# Fitting a helical minibinder to a DUF2867 protein

How does a small, soluble protein cover a greasy surface bordered by charges? That is the problem posed by this site on a DUF2867 domain-containing protein from Hyphomicrobiales, where leucines and aromatic rings lie beside lysines and arginines. Our binder has 66 residues and meets the site with two helices and their connecting loop.

Target: MAYSTTLPKDSLLQAYVADKDHLDVFCASLDDRPDLLTCDIRALADRVLKADVPWVEKLMGLRDAIAKPFGLKTAADMTGGTEQRDVSELEVGDRIGFFKIYAISENEIILGENDWHQDFRISILRVSDADGAKVYAATCCRRHNLAGHAYLALIMPFHKRIVMTFLDRAVSPL

Starting binder: QERLEALLREAKRMGKAMEERLENDDFDEDDPEGVEELIQAFAVFTRLFEQILEAMMEEEEEEEEQ

Predicted complex (target, then binder):
Amino acid sequence: MAYSTTLPKDSLLQAYVADKDHLDVFCASLDDRPDLLTCDIRALADRVLKADVPWVEKLMGLRDAIAKPFGLKTAADMTGGTEQRDVSELEVGDRIGFFKIYAISENEIILGENDWHQDFRISILRVSDADGAKVYAATCCRRHNLAGHAYLALIMPFHKRIVMTFLDRAVSPL
Amino acid sequence: QERLEALLREAKRMGKAMEERLENDDFDEDDPEGVEELIQAFAVFTRLFEQILEAMMEEEEEEEEQ
């Protein structure tokens, strides 16, 4: 079950976070999914971020209906051009689902998007240590203006619920 | 300007209240009524965001006319 925690200090996301930026961090155990410990980090991120959750799809539809008239990027704007490639072949600049890849390491991938009201970055980070195996999903938002602050204030609770749901589904036992 | 400030205060209040509600783990994906309540709450939030954007555009137009 996913839970709220702090960003590991070795995370690549540390370089993007500033004092005034929003940061939330969630974590789930990988103990029931040892296959996810050894898969490509891009495959892990794909599994977490592409969870098929019908109520999330409805929320995205509502958000996009408002976003488009005001020039905010929609889900279609962010997913356009995604080809059927093995996700392990994707590079920085390519997309996993809605999100552009900004950095890749063996155990961490940074994804995100820039928009006129805010920039956001998501870390999918895999850790295995004495406390067990875990996957982290962390989100940092850098607000550019008043619209970005308003957007974050209104959307953040739903975003947190979505991320927790995505993690729980991703780590569910076979 | 007063309208925009009021809308922003409301957005902060509503966001915080919803965060507290969702942290109590009352949400059940398998409960259709609970899911519908979540979707309706989100629709209200996106409508408020639309009003904030409209108010911001109105202030920009007023400043340009001066």
């Amino acid at each position: 079950m996913a839970y709220s925690t702090t960003l590991p200090k070795d995370s690549l996301l540390q370089a993007y976070v500033a004092d005034k930026d929003h940061l939330d961090v969630f974590c789930a155990s990988l103990d029931d999914r040892p296959d996810l410990l050894t898969c490509d980090i891009r495959a892990l991120a794909d599994r977490v971020l592409k969870a098929d959750v019908p109520w999330v799809e409805k929320l995205m539809g509502l958000r996009d209906a408002i976003a488009k008239p005001f020039g905010l990027k929609t889900a279609a704007d962010m997913t356009g051009g995604t080809e059927q490639r093995d996700v392990s072949e994707l590079e920085v600049g390519d997309r996993i689902g809605f999100f552009k890849i900004y950095a890749i390491s063996e155990n961490e991938i940074i994804l995100g998007e820039n928009d006129w009201h805010q920039d956001f970055r998501i870390s999918i980070l895999r850790v295995s240590d004495a406390d067990g195996a875990k996957v982290y999903a962390a989100t940092c938002c850098r607000r550019h203006n008043l619209a970005g602050h308003a957007y974050l204030a209104l959307i953040m609770p739903f975003h947190k619920r979505i991320v927790m749901t995505f993690l729980d589904r991703a780590v569910s036992p076979l | 300007q007063e309208r925009l400030e009021a809308l922003l205060r409301e957005a902060k209040r509503m966001g915080k209240a919803m965060e507290e509600r969702l942290e109590n783990d009352d949400f059940d994906e398998d409960d259709p009524e609970g899911v519908e309540e979540l979707i309706q709450a989100f629709a209200v939030f996106t409508r408020l965001f639309e009003q904030i954007l409209e108010a911001m555009m109105e202030e920009e137009e007023e400043e340009e006319e001066q």

All structures and binding changes here come from computation, with nothing measured. Each round mutates the binder and compares it with the baseline, the best design so far.

## Helix 2 and the target's hydrophobic face

Q: Are Leu38 to Ala, Ala41 to Ile and Ala43 to Trp tolerated together?

A: No, a large loss of affinity is predicted. Leu38 normally rests against the target's Trp55 and Phe158, Ala41 meets Phe158, and Ala43 grazes Leu62. The variant has no reliable pose, so lost packing and crowding are both possible causes.

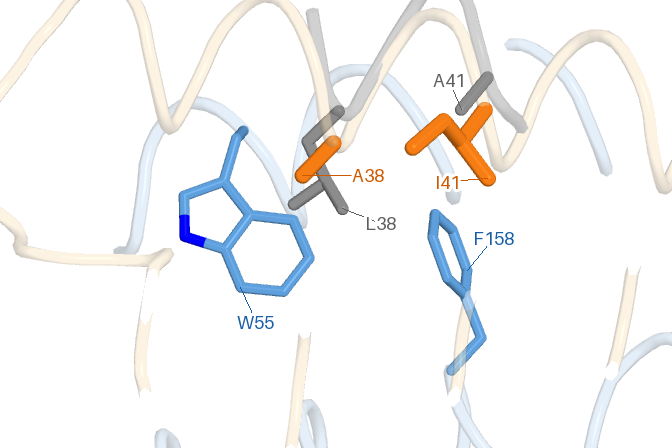
Leu38 to Ala and Ala41 to Ile beside the target's Trp55 and Phe158, with old side chains gray, new ones orange and target residues blue. The close-ups each come from a single predicted structure, whose polar contacts are dashed; the discussion ignores those that don't recur across predictions.

Q: Would a variant with Leu38 to Phe and Met57 to Arg be preferred over the baseline?

A: Yes, it is predicted to bind better. Phe38 keeps the target's Trp55 and Phe158 and also reaches Leu59 and Arg161. Arg57 lies against the target's Phe70, as methionine does, and adds a hydrogen bond to the Pro69 backbone. Either gain could matter, and both mutations enter the baseline.

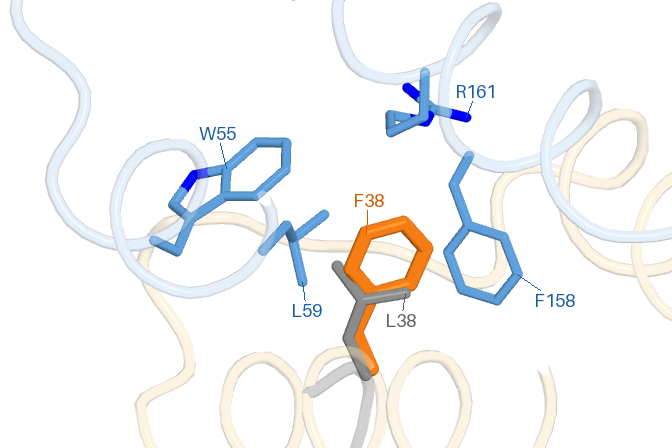
Leu38 to Phe among the target's Trp55, Leu59, Phe158 and Arg161.

Q: Are Phe42 to Val and Thr46 to Arg expected to increase affinity?

A: No, a large decrease is expected, and no convincing pose emerges. Phe42 spans the target's Leu59, Leu62, Arg63, Ile155 and Phe158, which valine is probably too short to do. Arg46 may also bring unwelcome positive charge near the target's Arg63, which threonine only brushes.

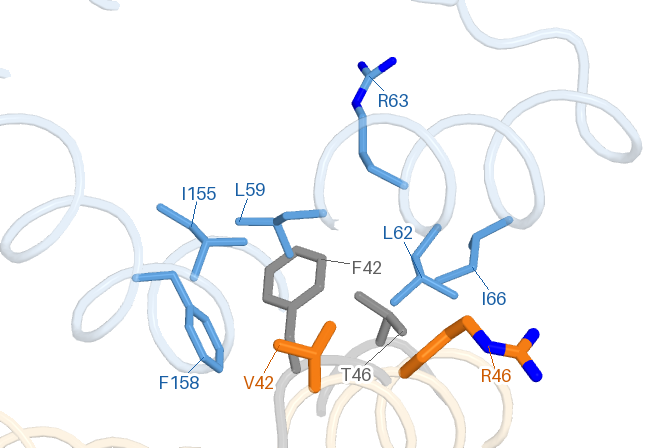
Phe42 to Val and Thr46 to Arg near the target's Leu59, Leu62, Arg63 and Ile155.

Q: Can the binder take Ile52 to Phe and Glu54 to Arg without losing affinity?

A: Yes, and predicted affinity even improves. Where Ile52 meets only the target's Ala150, Phe52 also covers Leu146 and Ala147. Small alanines plausibly leave room for a broad ring. Position 54 stays against the target's Phe70, and the binder's Leu8 gains contact with His149 and Ala150 across the interface. Both mutations are carried forward, with credit undivided.

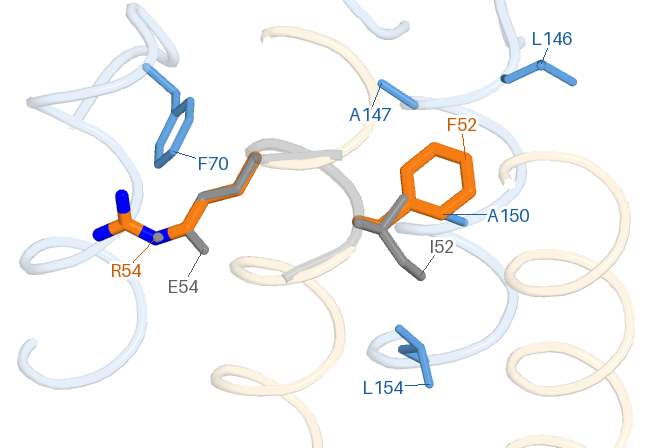
Ile52 to Phe and Glu54 to Arg with the target's Phe70, Leu146, Ala147 and Ala150.

Q: Would Val35 to Ile, Phe38 to Ala and Arg54 to Lys engage the target better?

A: No, the baseline binds far better in the prediction, and the variant cannot be placed reliably. The changes at 35, beside the target's Trp55, and 54, beside its Phe70, are conservative. Removing the Phe38 ring is the likelier cause, especially as Ala38 also features in the first round's loss.

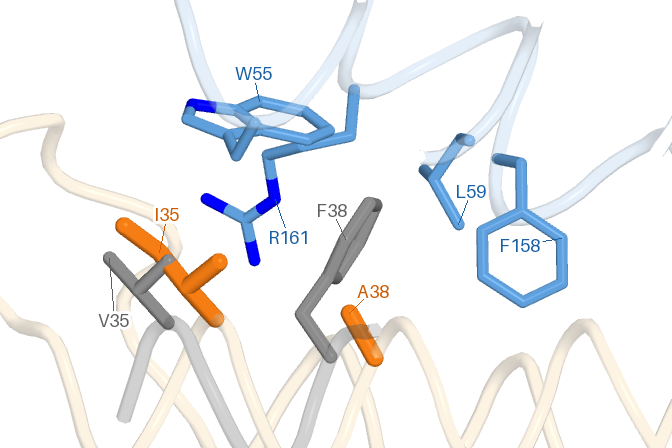
Phe38 to Ala and Val35 to Ile near the target's Trp55, Leu59 and Phe158.

## Helix 1 and the patch around the target's Ala150

Q: Should Glu5 to Leu and Ala11 to Ser raise affinity?

A: No, essentially no change is expected. Glu5 has no lasting partner, and Leu5 only skims the target's Leu146, which the binder's Leu4 lets go. Ser11 keeps alanine's contact with the target's Leu154 and adds Ala150. The baseline stays as it is.

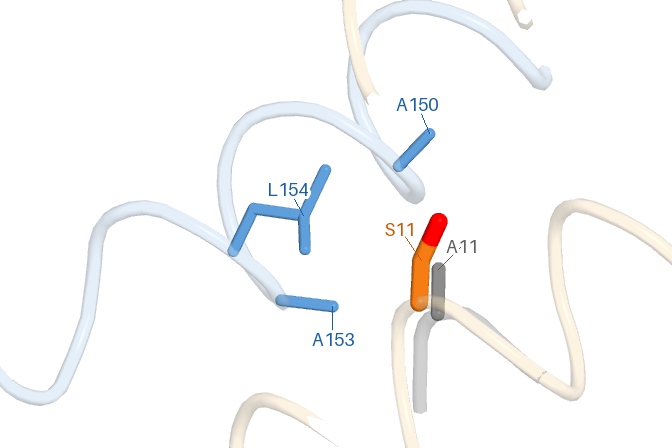
Ala11 to Ser beside the target's Ala150, Ala153 and Leu154.

Q: Does affinity survive Lys12 to Val and Phe52 to Val?

A: No, predicted affinity falls sharply. Position 12 hardly reaches the target's Ala153 with either side chain. Val52, however, retains only the target's Ala150 and gives up Leu146 and Ala147, suggesting that the ring's coverage matters.

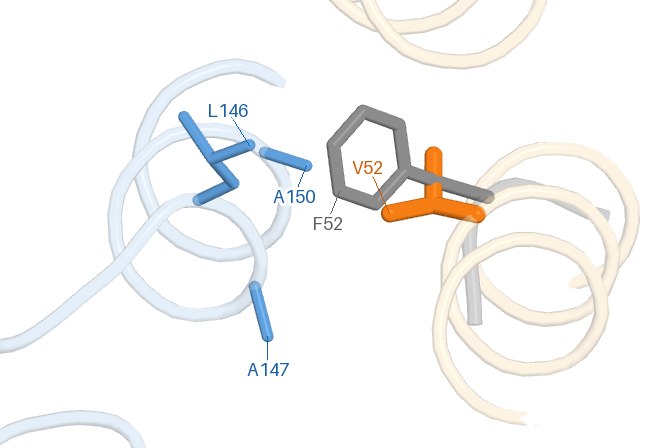
Phe52 to Val facing the target's Leu146, Ala147 and Ala150.

Q: Would Ala11 to Arg with Leu22 to Ile outperform the baseline?

A: No, the baseline is predicted to bind much better. Arginine may be too bulky for the spot Ala11 occupies against the target's Leu154. Isoleucine, branched next to the backbone, could disturb Leu22's packing on the target's Pro157 and its backbone hydrogen bond to Arg161. Without a dependable pose, both ideas are conjecture.

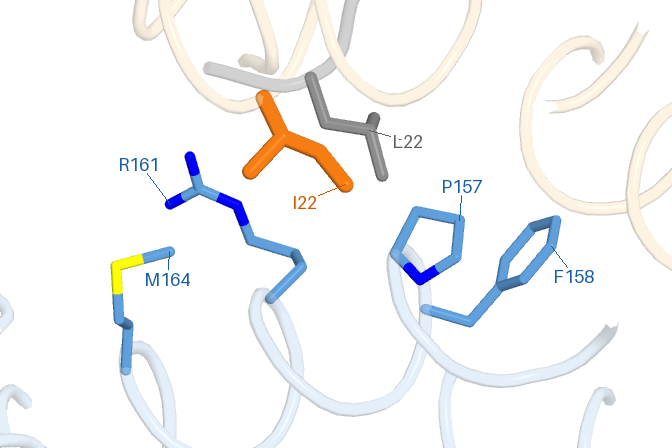
Leu22 to Ile near the target's Pro157, Phe158 and Arg161.

Q: Is an affinity gain expected from Glu19 to Met and Phe52 to Ile?

A: No, a steep drop is expected, with no trustworthy pose. Methionine cannot form Glu19's salt bridge to the target's Lys160, and Ile52 presumably covers less than the ring. Since the starting design docks with Ile52, the lost charge may well contribute.

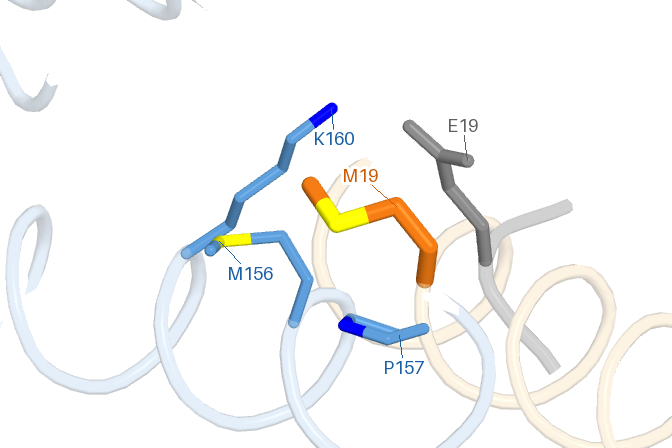
Glu19 to Met, laid onto the earlier design's pose, near the target's Pro157 and Lys160.

## The middle of helix 2 and its neighbors

Q: Are Thr46 to Leu and Met56 to Gln tolerated?

A: Yes, with predicted affinity about unchanged. Leu46 turns threonine's glancing contacts into packing against the target's Leu62 and Arg63. Gln56 loosens methionine's hold on the target's Ala147. The effects may cancel or both be small, and neither mutation is kept.

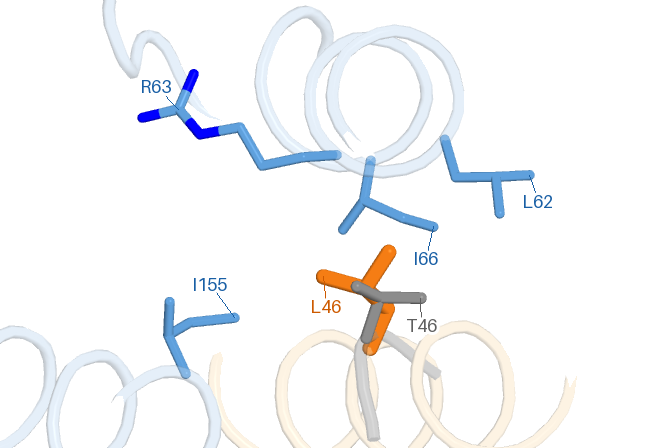
Thr46 to Leu among the target's Leu62, Arg63, Ile66 and Ile155.

Q: Would Phe45 to Leu with Thr46 to Val be favored over the baseline?

A: No, the baseline has a large predicted advantage. Leu45 still meets the target's Leu154 and Phe158, and Val46 settles against Ile66. The binder's Phe38 slips off the target's Leu59, but the contacts do little to explain so large a loss.

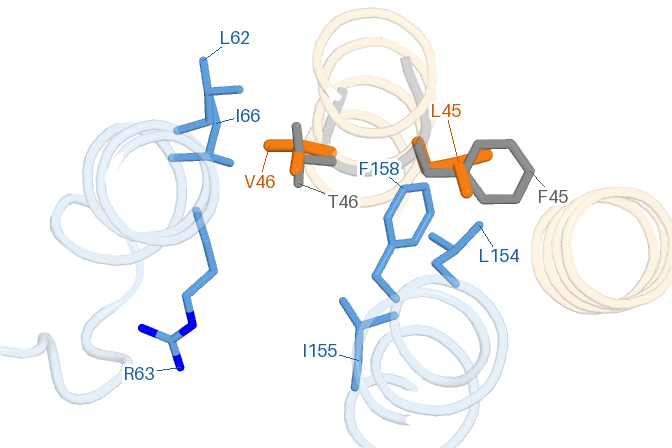
Phe45 to Leu and Thr46 to Val near the target's Ile66, Leu154 and Phe158.

Q: Are Met18 to Ile, Phe42 to His and Thr46 to Met expected to strengthen binding?

A: No, a decrease is expected. Ile18 keeps the target's Pro157 but loses Phe158. His42 holds the target's Leu59, Leu62 and Phe158 while releasing Arg63 and Ile155. The longer Met46 packs against the target's Leu62, Arg63 and Ile66, evidently without offsetting the losses.

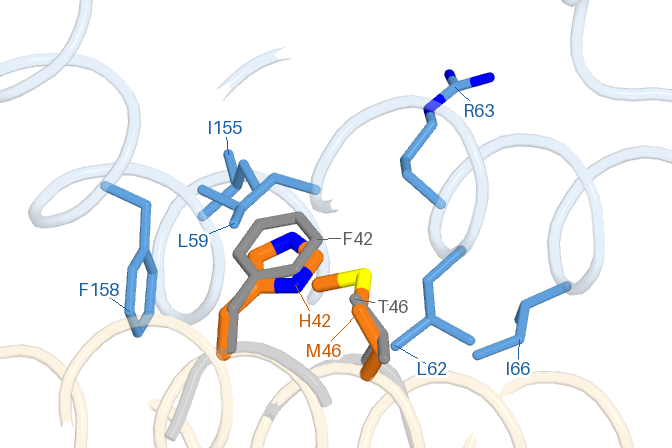
Phe42 to His and Thr46 to Met with the target's Leu59, Leu62, Arg63 and Ile66.

Q: Is affinity preserved with Glu5 to Leu, Phe42 to His and Thr46 to Met?

A: Yes, it is even predicted to rise. His42 again covers less than phenylalanine, but Met46 now takes up the target's Arg63 and Ile155, the very partners released. Leu5 merely grazes the target's Leu146, so retaining Met18 probably explains the contrast with the previous round. All three mutations join the baseline.

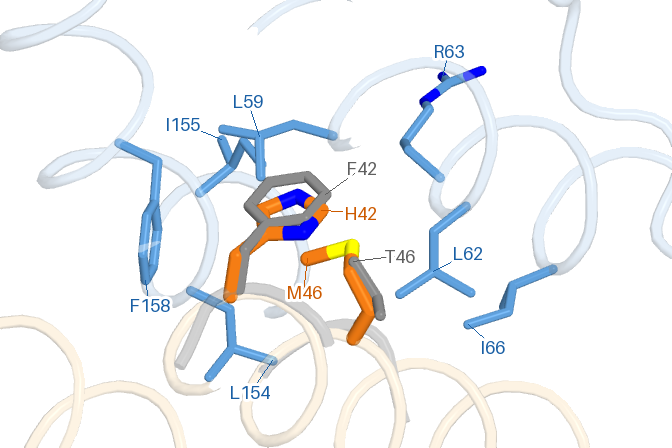
Phe42 to His and Thr46 to Met with the target's Leu59, Arg63, Ile155 and Phe158.

## The ends of helix 2

Q: Would Val35 to Arg, Phe52 to Asn and Arg54 to Gly make a preferable partner?

A: No, predicted binding is far weaker, and the pose is unresolved. Charged arginine replaces a nonpolar contact with the target's Trp55, and polar asparagine replaces the ring over its Leu146, Ala147 and Ala150. Glycine offers the target's Phe70 no side chain and tends to destabilize helices. Any of these could contribute.

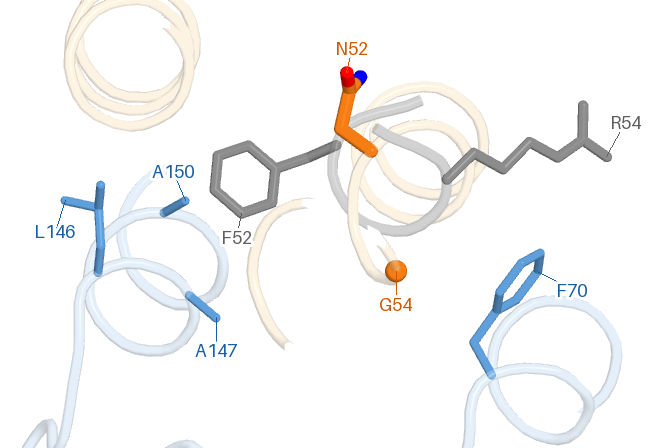
Phe52 to Asn and Arg54 to Gly near the target's Phe70, Leu146, Ala147 and Ala150.

## Around the target's Leu154 and Phe158

Q: Should we expect higher affinity from Ala11 to Ser, Met18 to Ile and Glu37 to Ala?

A: No, we should expect a large decrease. Ser11 keeps the target's Leu154, and position 37 has no stable partner before or after. Ile18 again misses the target's Phe158, making it the main suspect, though the binder's Met46 also loses its contact with Ile155.

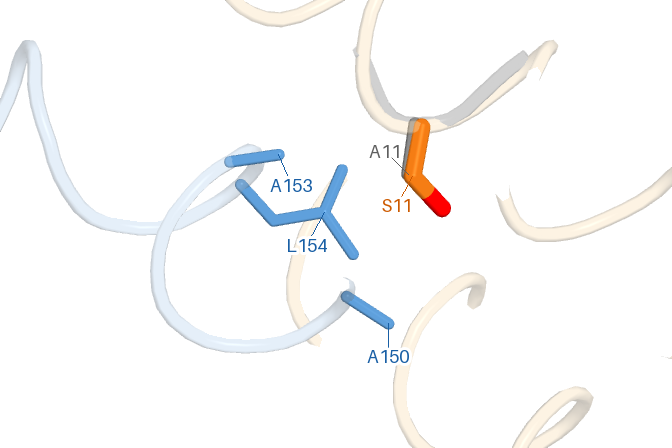
Ala11 to Ser near the target's Ala150, Ala153 and Leu154.

Q: Are Met18 to Ile and Glu23 to Asp tolerated?

A: No, much affinity is lost in the prediction. Neither acid at 23 makes steady contact, while Ile18 once more holds the target's Pro157 without Phe158. Methionine's long, flexible chain seems to reach where the shorter, branched one cannot.

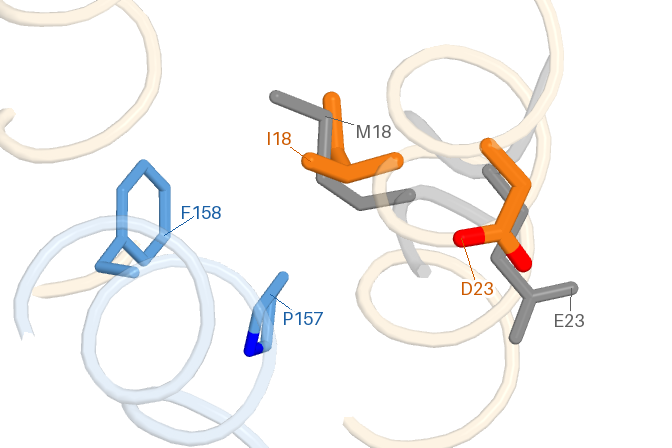
Met18 to Ile and Glu23 to Asp, with the target's Pro157 and Phe158.

Q: Would Glu23 to Asp with Gln40 to Glu be preferred?

A: No, neither design is predicted to bind better, so the baseline stands. Asp23 just brushes the target's Arg161, and position 40 stays free of steady contacts. That Asp23 is accepted here strengthens the case against Ile18.

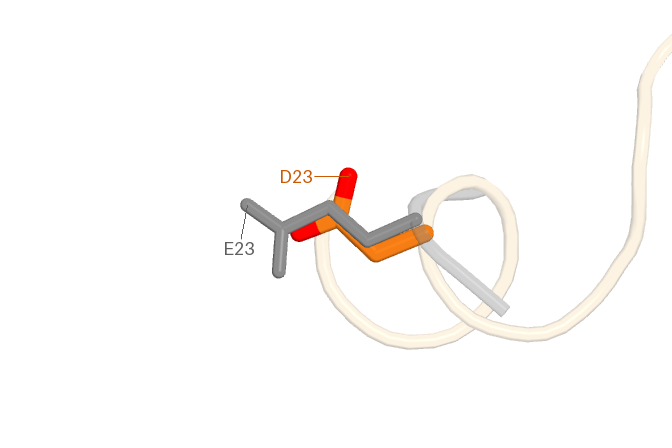
Glu23 to Asp, with no target residue close enough to be drawn.

Q: Are Ala11 to Ser and Phe45 to Ser expected to increase affinity?

A: No, little change is expected, and neither is adopted. Ser45 loses the target's Phe158 but keeps Leu154, which the binder's Met14 now also touches, while Ser11 adds the target's Ala150. These contacts may compensate. The ring at 45 appears dispensable here, which cautions against blaming the earlier Leu45 result on size alone.

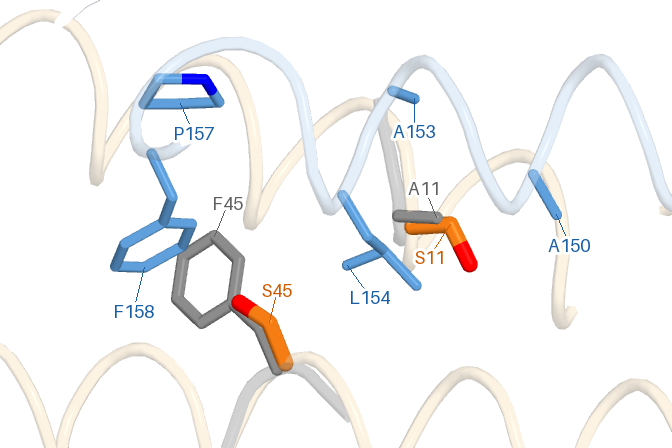
Ala11 to Ser and Phe45 to Ser near the target's Ala150, Leu154 and Phe158.

Q: Can Phe38 to Leu and His42 to Phe be made without loss of affinity?

A: Yes, predicted affinity is about level. Leu38 gives up the target's Leu59 and Arg161, while Phe42 regains Arg63. Restoring these starting residues may trade one patch of packing for another, and the baseline is retained.

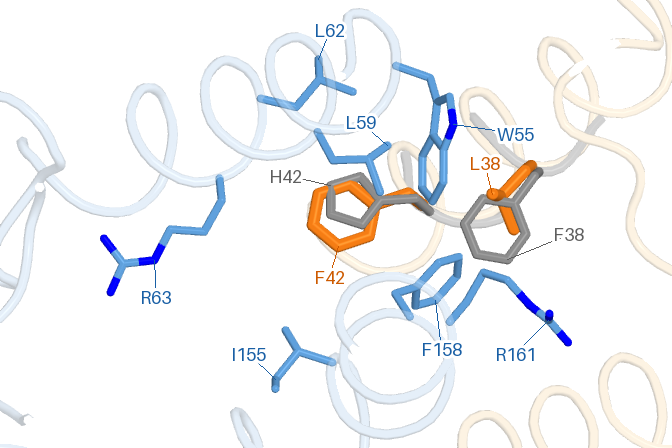
His42 to Phe and Phe38 to Leu among the target's Trp55, Leu59, Arg63 and Phe158.

## What the target asks of a binder

The best design carries Glu5 to Leu, Leu38 to Phe, Phe42 to His, Thr46 to Met, Ile52 to Phe, Glu54 to Arg and Met57 to Arg. It has a confidently modelled interface and is predicted to bind far better than the start.

Final binder: QERLLALLREAKRMGKAMEERLENDDFDEDDPEGVEEFIQAHAVFMRLFEQFLRAMREEEEEEEEQ

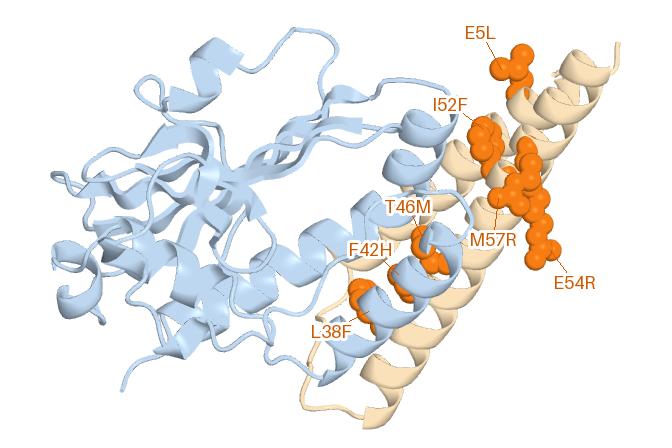
The final complex, with the target pale blue, the binder pale orange and side chains that differ from the start as orange spheres.

The predictions favor broad, mostly nonpolar coverage. The binder needs Phe or Leu at 38 against the target's Trp55 and Phe158, and does best with Phe at 52 over the target's Leu146, Ala147 and Ala150. Met18 reaches both Pro157 and Phe158 on the target. A ring at 42, either His or Phe, works with Met46 beside the target's Leu59, Leu62 and Arg63.

Around this core, the favored design keeps position 11 small and pairs Glu19 and Glu29 with the target's Lys160 and Arg169. Arg54 and Arg57 lie against the target's Phe70, with Arg57 also bonding to the Pro69 backbone.

The predictions argue against Ile18, Ala38 and smaller side chains at 52, and more tentatively against Val42, Arg11, Arg46 or removing the charge at 19. Because every mutation is tested alongside others, the patterns that recur across rounds deserve the most weight.